# Substitutions in a nanobody against a Streptomyces DUF6193 protein

A tyrosine set in a β-strand, with hydrophobic side chains and several arginines in the surrounding site, marks the surface examined here. The target is a DUF6193 family natural product biosynthesis protein from an unclassified Streptomyces, and the sequence may cover only one domain. The binder is a 126-residue nanobody. All structures are predictions, and every outcome is computed from them rather than measured.

Target sequence: MESIEEEAGSADESVAAKWADVLSCDPDLIDRAVPRTAYSHLSLRQFYPMVGHGVLFLRRSTRWPYARDVATAYPLFKGGYRVFRDSDRTELGEVDTVEEAYALIAAHLPDDCGRPSR

Starting nanobody: QVQLVESGGGSVQAGGSLRLSCAASGNTSSVEAYGWFRQAPGKEREGVAALDRKPGFAYYADSVKGRFTVSLDNAKNTVYLQMNSLKPEDTALYYCAAALNWDPLFPLMPEEYDYWGQGTQVTVSA

The predicted pose of the binder on its target:
Amino acid sequence: MESIEEEAGSADESVAAKWADVLSCDPDLIDRAVPRTAYSHLSLRQFYPMVGHGVLFLRRSTRWPYARDVATAYPLFKGGYRVFRDSDRTELGEVDTVEEAYALIAAHLPDDCGRPSR
Amino acid sequence: QVQLVESGGGSVQAGGSLRLSCAASGNTSSVEAYGWFRQAPGKEREGVAALDRKPGFAYYADSVKGRFTVSLDNAKNTVYLQMNSLKPEDTALYYCAAALNWDPLFPLMPEEYDYWGQGTQVTVSA
Repeated sequence: MESIEEEAGSADESVAAKWADVLSCDPDLIDRAVPRTAYSHLSLRQFYPMVGHGVLFLRRSTRWPYARDVATAYPLFKGGYRVFRDSDRTELGEVDTVEEAYALIAAHLPDDCGRPSR
Repeated sequence: QVQLVESGGGSVQAGGSLRLSCAASGNTSSVEAYGWFRQAPGKEREGVAALDRKPGFAYYADSVKGRFTVSLDNAKNTVYLQMNSLKPEDTALYYCAAALNWDPLFPLMPEEYDYWGQGTQVTVSA
């Protein structure tokens, strides 16, 4: 008879673990001010953070295909950020600082954003 | 439907430069991203560079960062790949690709791209 181990994690625990990884990641992968600023917003901590190519993506999908309706702060070569929501191709603005970028993202979250309803 | 036609390939010596062009036609307003890929003999096709049409952010493979630049002329619907400081290892058939539904987390994955050009050959001699 095979042993069965219960899955100990939850969606909330998996998200928290991923934030810990992202907040301590190699600074060559992303400017650490970016995930730190995102994490300072309580409304953004619920999303799954994903780092790729110097960019932080916040995803709320728990299954494929991933929703892309939380906006992204794209760093500009000249400095500052272009804040863009990929799901509907909407530019929310260009801002000079990471703090302004995440304030703008937090102000434009989707209506059904947050914990799954049940 | 999107059609893609590459040009600008050729032979250069190591350290030289080339600029590839990709003329896009058809339903280009639906394109979310353009990519450049390459395939050397005996190797798998690999992503080289990609450009998110909006917000205009560019992505590069580690092997070409600092040497290659991808850009788009929206008025001409033409994507460029500027290749500087070319190495013999850059020898390959270069393809342009277009994506209608593209995830920027995987910008250089061929599976993200829907339309492909015929390719243009780049040969870099030592």

Numbering runs sequentially along each chain and follows no antibody scheme. The target offers M50, V55, F57, R59, Y74, P75, R82, F84 and R89 on strands, and H53, G54, R68 and D86 in loops. Each trial makes one nanobody substitution in the running best, which is initially the starting design.

## Trial 1: P107→H

P107→H in CDR3 weakens the modelled interaction. The proline packs against target H53, whereas the histidine variant cannot be placed with confidence. Proline's compact ring and backbone restraint may both help this part of the loop meet the target.

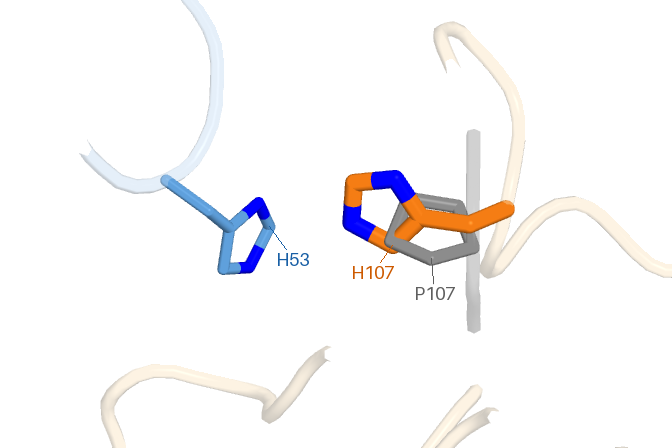
P107→H beside target H53, with the old side chain in gray, the new one in orange and target residues in blue. The close-ups each come from a single predicted structure, whose polar contacts are dashed; some don't hold up in repeat predictions, and the text doesn't count them.

## Trial 2: F57→T

With F57→T in CDR2, predicted affinity falls. The nanobody's phenylalanine rests on target V55, Y74 and P75, and no reliable binding geometry emerges with threonine. A short, partly polar side chain probably cannot cover this hydrophobic patch.

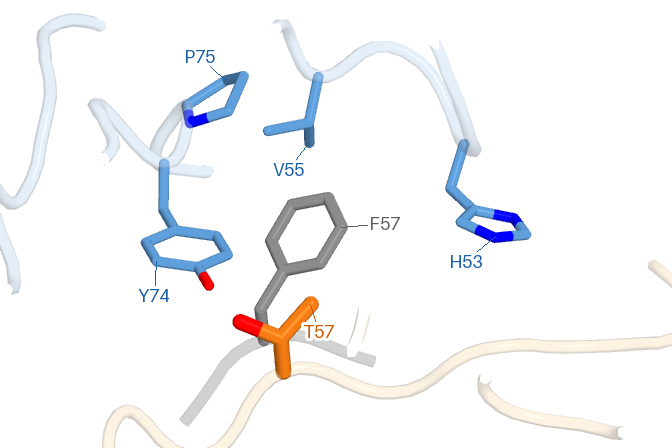
F57→T with target H53, V55, Y74 and P75.

## Trial 3: F57→L

F57→L ranks lower than the running best. Leucine keeps the position hydrophobic, yet the packing on target V55, Y74 and P75 gives way to an uncertain complex. The patch seems to need the reach or flat face of a ring as well.

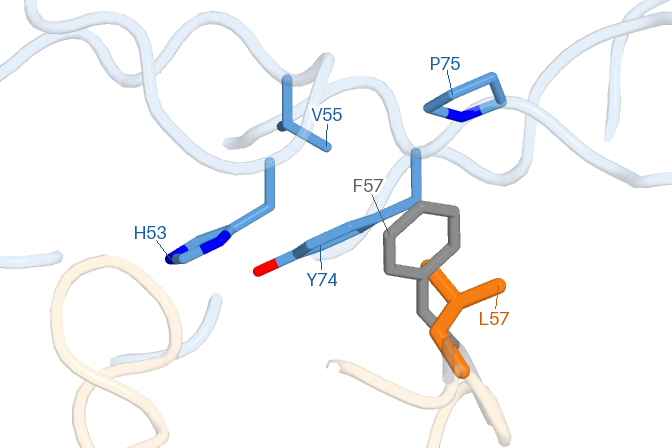
F57→L with target H53, V55, Y74 and P75.

## Trial 4: P55→S

P55→S in CDR2 brings a predicted loss. Proline lies against target Y74, R82 and F84 and makes a backbone hydrogen bond with R82, while the serine variant has no dependable placement. Serine probably offers too little nonpolar surface to the aromatic rings.

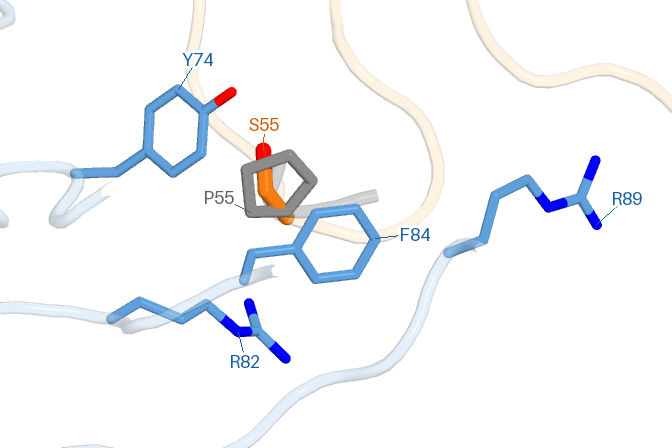
P55→S with target Y74, R82, F84 and R89.

## Trial 5: N101→R

N101→R in CDR3 leaves predicted affinity about level. Asparagine hydrogen-bonds to target R68, which the new arginine only grazes, as might be expected of like charges. Elsewhere, nanobody E32 gains a backbone hydrogen bond with target R89, possibly offsetting the lost bond. The substitution is not kept.

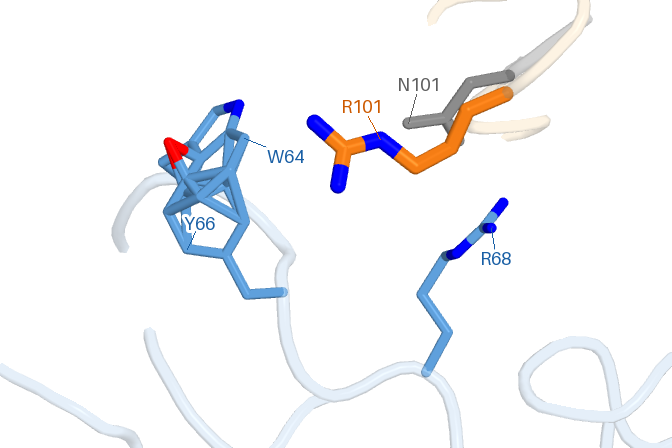
N101→R with target W64, Y66 and R68.

## Trial 6: D52→E

The modelled interaction gets weaker with D52→E in CDR2. The aspartate forms a salt bridge with target R89 while sitting close to the like-charged target D86. The glutamate variant's position is unresolved, so the cause is unclear, though a longer side chain could upset that balance of attraction and repulsion.

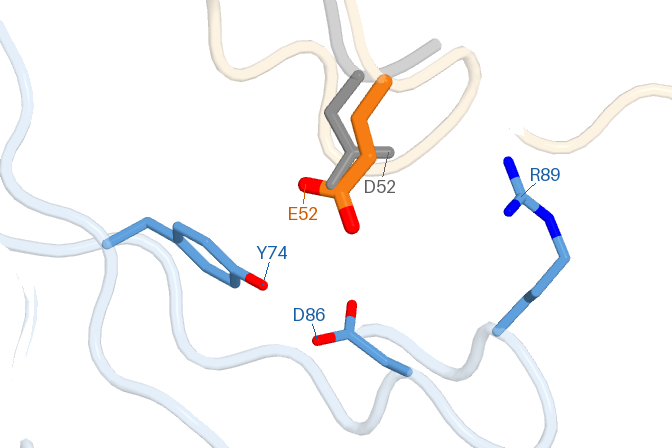
D52→E with target Y74, D86 and R89.

## Trial 7: L105→I

L105→I in CDR3 ranks about the same as the running best. Leucine packs on target M50, F57 and R59, and isoleucine retains M50 and F57. Nanobody E32 also stops packing against target R89. The hydrophobic contacts appear to be the ones that count, and either isomer supplies them. Leucine stays.

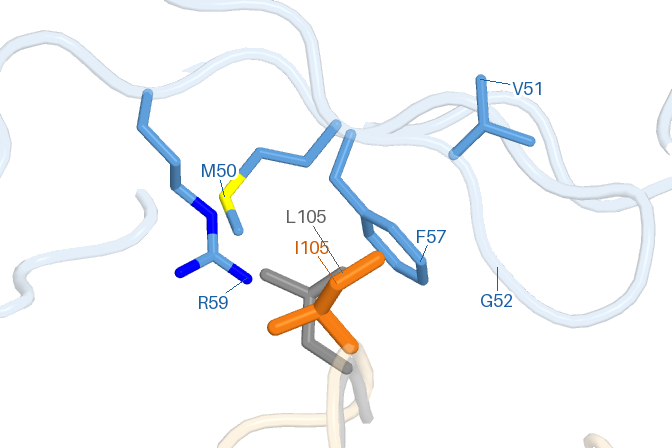
L105→I with target M50, V51, G52, F57 and R59.

## Trial 8: F57→W

For F57→W, the result is a predicted loss. Tryptophan is aromatic, but the prediction no longer settles on a complex in which to compare it with phenylalanine's packing on target V55, Y74 and P75. Its fused rings may be too bulky for the space.

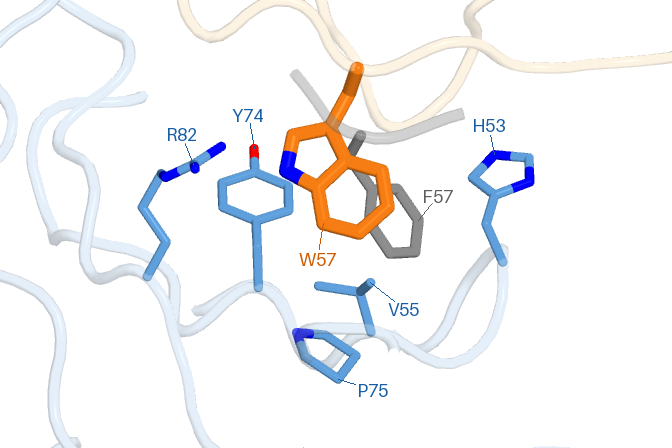
F57→W with target H53, V55, Y74, P75 and R82.

## Trial 9: D103→L

Predicted affinity drops with D103→L in CDR3. Aspartate makes a salt bridge with target R59 and packs against R68, and with leucine the docking becomes uncertain. An uncharged side chain cannot form that bridge and is probably a poor partner for these arginines.

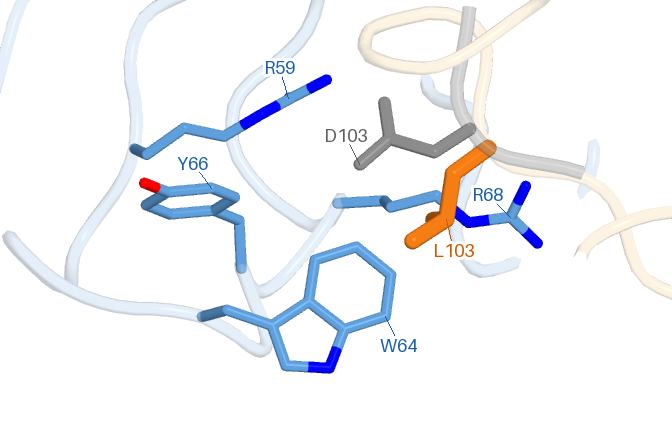
D103→L with target R59, W64, Y66 and R68.

## Trial 10: P55→V

P55→V strengthens the modelled interaction and becomes the running best. Valine keeps proline's packing on target Y74 and F84 and the backbone hydrogen bond with R82, though packing on R82 is absent in this model. Nanobody K54 also comes near the like-charged target R89.

These contacts do not explain the gain. One possibility is that valine preserves the nonpolar surface that serine lacks while freeing the backbone from proline's constraint.

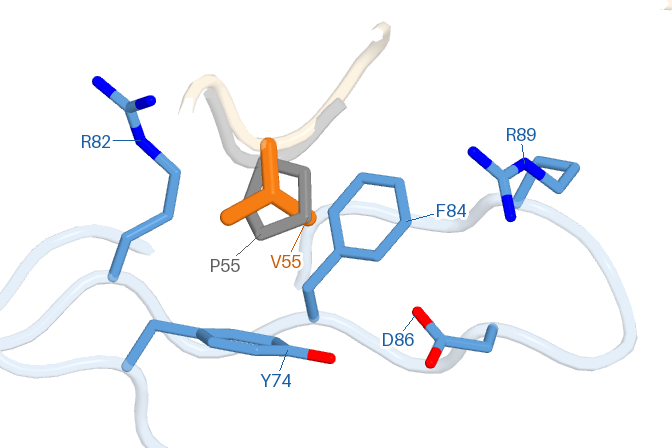
P55→V with target Y74, R82, F84, D86 and R89.

## Trial 11: P104→L

A large predicted loss follows P104→L in CDR3. Proline packs on the target's F57, whereas the leucine variant finds no convincing arrangement. Since leucine is also hydrophobic, the likelier problem is its extra bulk or the loss of a rigid turn.

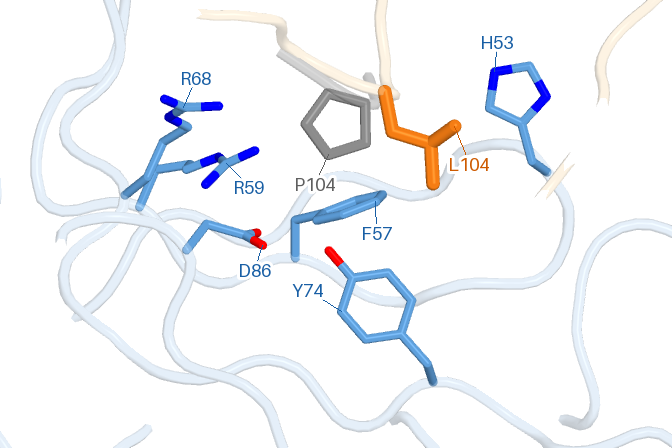
P104→L with target H53, F57, R59, R68, Y74 and D86.

## Trial 12: N101→D

With N101→D, predicted affinity rises, and the substitution is carried forward. In the running best, asparagine has only marginal contact with target R68, but the similarly sized aspartate forms a salt bridge with it. Nanobody K54 gains a salt bridge with target D86 and exchanges its like-charged neighbour, target R89, for R68. Charge pairing plausibly explains the gain, although the neutral result with arginine suggests that an acid here is helpful rather than essential.

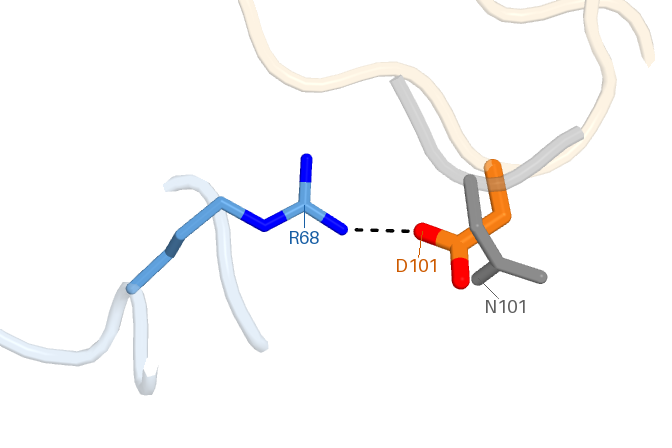
N101→D with target R68.

## Trial 13: F57→T

F57→T, now made alongside nanobody V55 and D101, ranks far lower than the running best. Phenylalanine still covers target V55, Y74 and P75, and threonine again leaves the complex poorly defined. The retained substitutions apparently cannot make up for the missing ring.

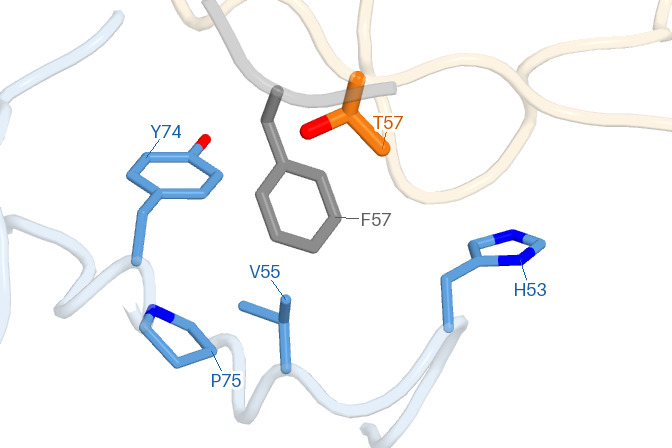
F57→T with target H53, V55, Y74 and P75.

## Trial 14: F57→Q

The modelled interaction becomes much weaker with F57→Q. No trustworthy interface replaces the one in which phenylalanine meets target V55, Y74 and P75. Glutamine reaches further than threonine, but its flexible chain and polar amide probably suit this nonpolar surface poorly.

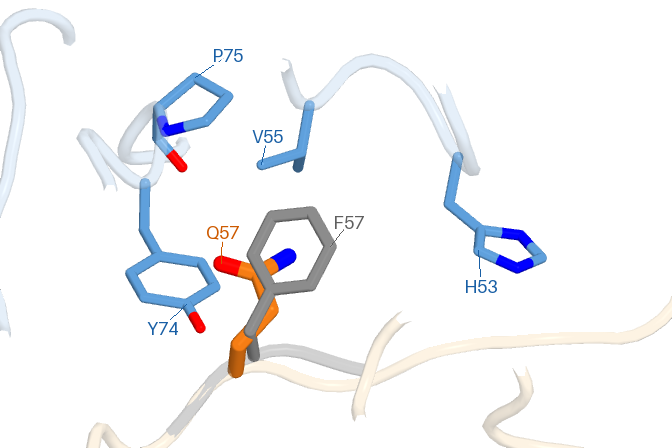
F57→Q with target H53, V55, Y74 and P75.

## Trial 15: F57→Y

F57→Y gives a predicted gain and joins the running best. Tyrosine preserves the packing on target V55, Y74 and P75 and adds a hydrogen bond to the backbone of target H53. Nanobody framework residue Y60 also gains a backbone hydrogen bond with H53. Taken with threonine, leucine, tryptophan and glutamine, this suggests that the patch favors a six-membered aromatic ring, with a polar partner within reach of a hydroxyl at its tip.

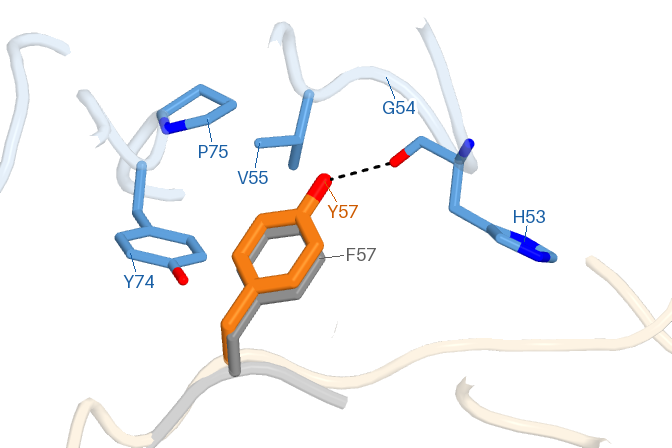
F57→Y with target H53, G54, V55, Y74 and P75.

## Trial 16: Y59→K

Predicted affinity falls sharply with Y59→K in CDR2. Tyrosine packs against target H53, while the lysine variant's placement is unreliable. Lysine lacks a flat face to lay against the histidine, and its positive charge may be unwelcome at an arginine-rich site.

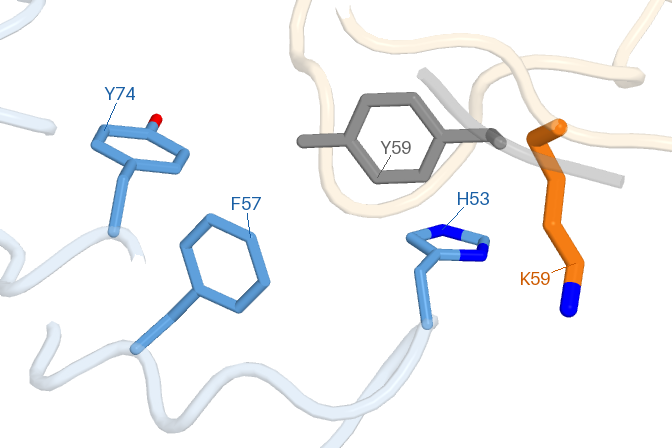
Y59→K with target H53, F57 and Y74.

## Trial 17: E32→D

E32→D in CDR1 ranks higher and is retained. Glutamate, which pairs with target R68 in the starting design, packs on target R89 and forms a salt bridge with it in the running best. Aspartate keeps that bridge without the packing. Meanwhile, nanobody K54 gains packing on R89, and nanobody D101 gains a salt bridge with it. The shorter acid may leave room for these other residues to engage the arginine.

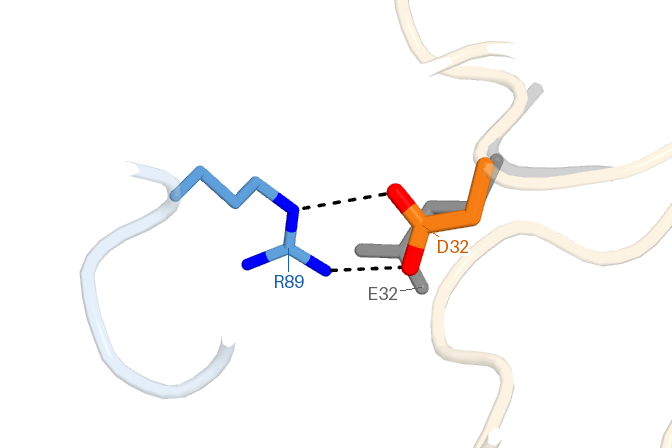
E32→D with target R89.

## Trial 18: V55→P

V55→P, which restores the starting residue, produces a large predicted loss. Locally, the two residues look alike: both now pack on target Y74, R82 and F84 and make the backbone hydrogen bond with R82. The differences lie elsewhere. Nanobody K54 loses its salt bridge with target D86 and its packing on R89, and nanobody Y60 loses its bond with target H53. Proline may hold CDR2 in a shape less suited to these contacts, so valine stays.

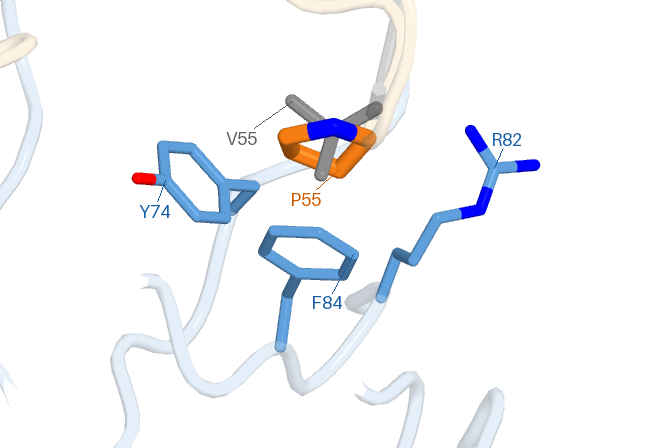
V55→P with target Y74, R82 and F84.

## The resulting design

The best design overall comes from trial 17 and carries E32→D + P55→V + F57→Y + N101→D. It ranks far higher than the starting nanobody, and its interface is predicted with confidence.

Final nanobody: QVQLVESGGGSVQAGGSLRLSCAASGNTSSVDAYGWFRQAPGKEREGVAALDRKVGYAYYADSVKGRFTVSLDNAKNTVYLQMNSLKPEDTALYYCAAALDWDPLFPLMPEEYDYWGQGTQVTVSA

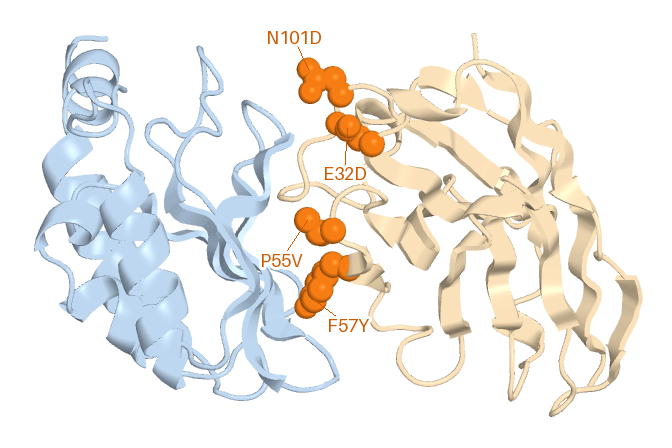
The whole final complex, with the target in pale blue, the nanobody in pale orange and side chains that differ from the start as orange spheres.

## What the predictions favor at this site

In CDR2, the predictions favor a six-membered aromatic ring at nanobody position 57, preferably tyrosine, which covers target V55, Y74 and P75 and bonds to the H53 backbone. Position 55 does best with valine, a compact nonpolar side chain against target Y74 and F84. Nanobody Y59 and CDR3 residue P107 pack on target H53. Also in CDR3, P104 meets target F57, and leucine or isoleucine at 105 covers target M50 and F57.

The target's arginines are best matched by short acids on the nanobody: D32 with R89, D101 with R68 and R89, and D103 with R59. Nanobody K54 supplies the opposite charge for target D86, though it is never varied. Aspartate is also preferred to glutamate at nanobody position 52, even though it is not among the final contacts.

On the nanobody, the predictions argue against nonaromatic residues or tryptophan at 57, serine or proline at 55, lysine at 59, leucine in place of the acid at 103, and bulkier replacements for the prolines at 104 and 107.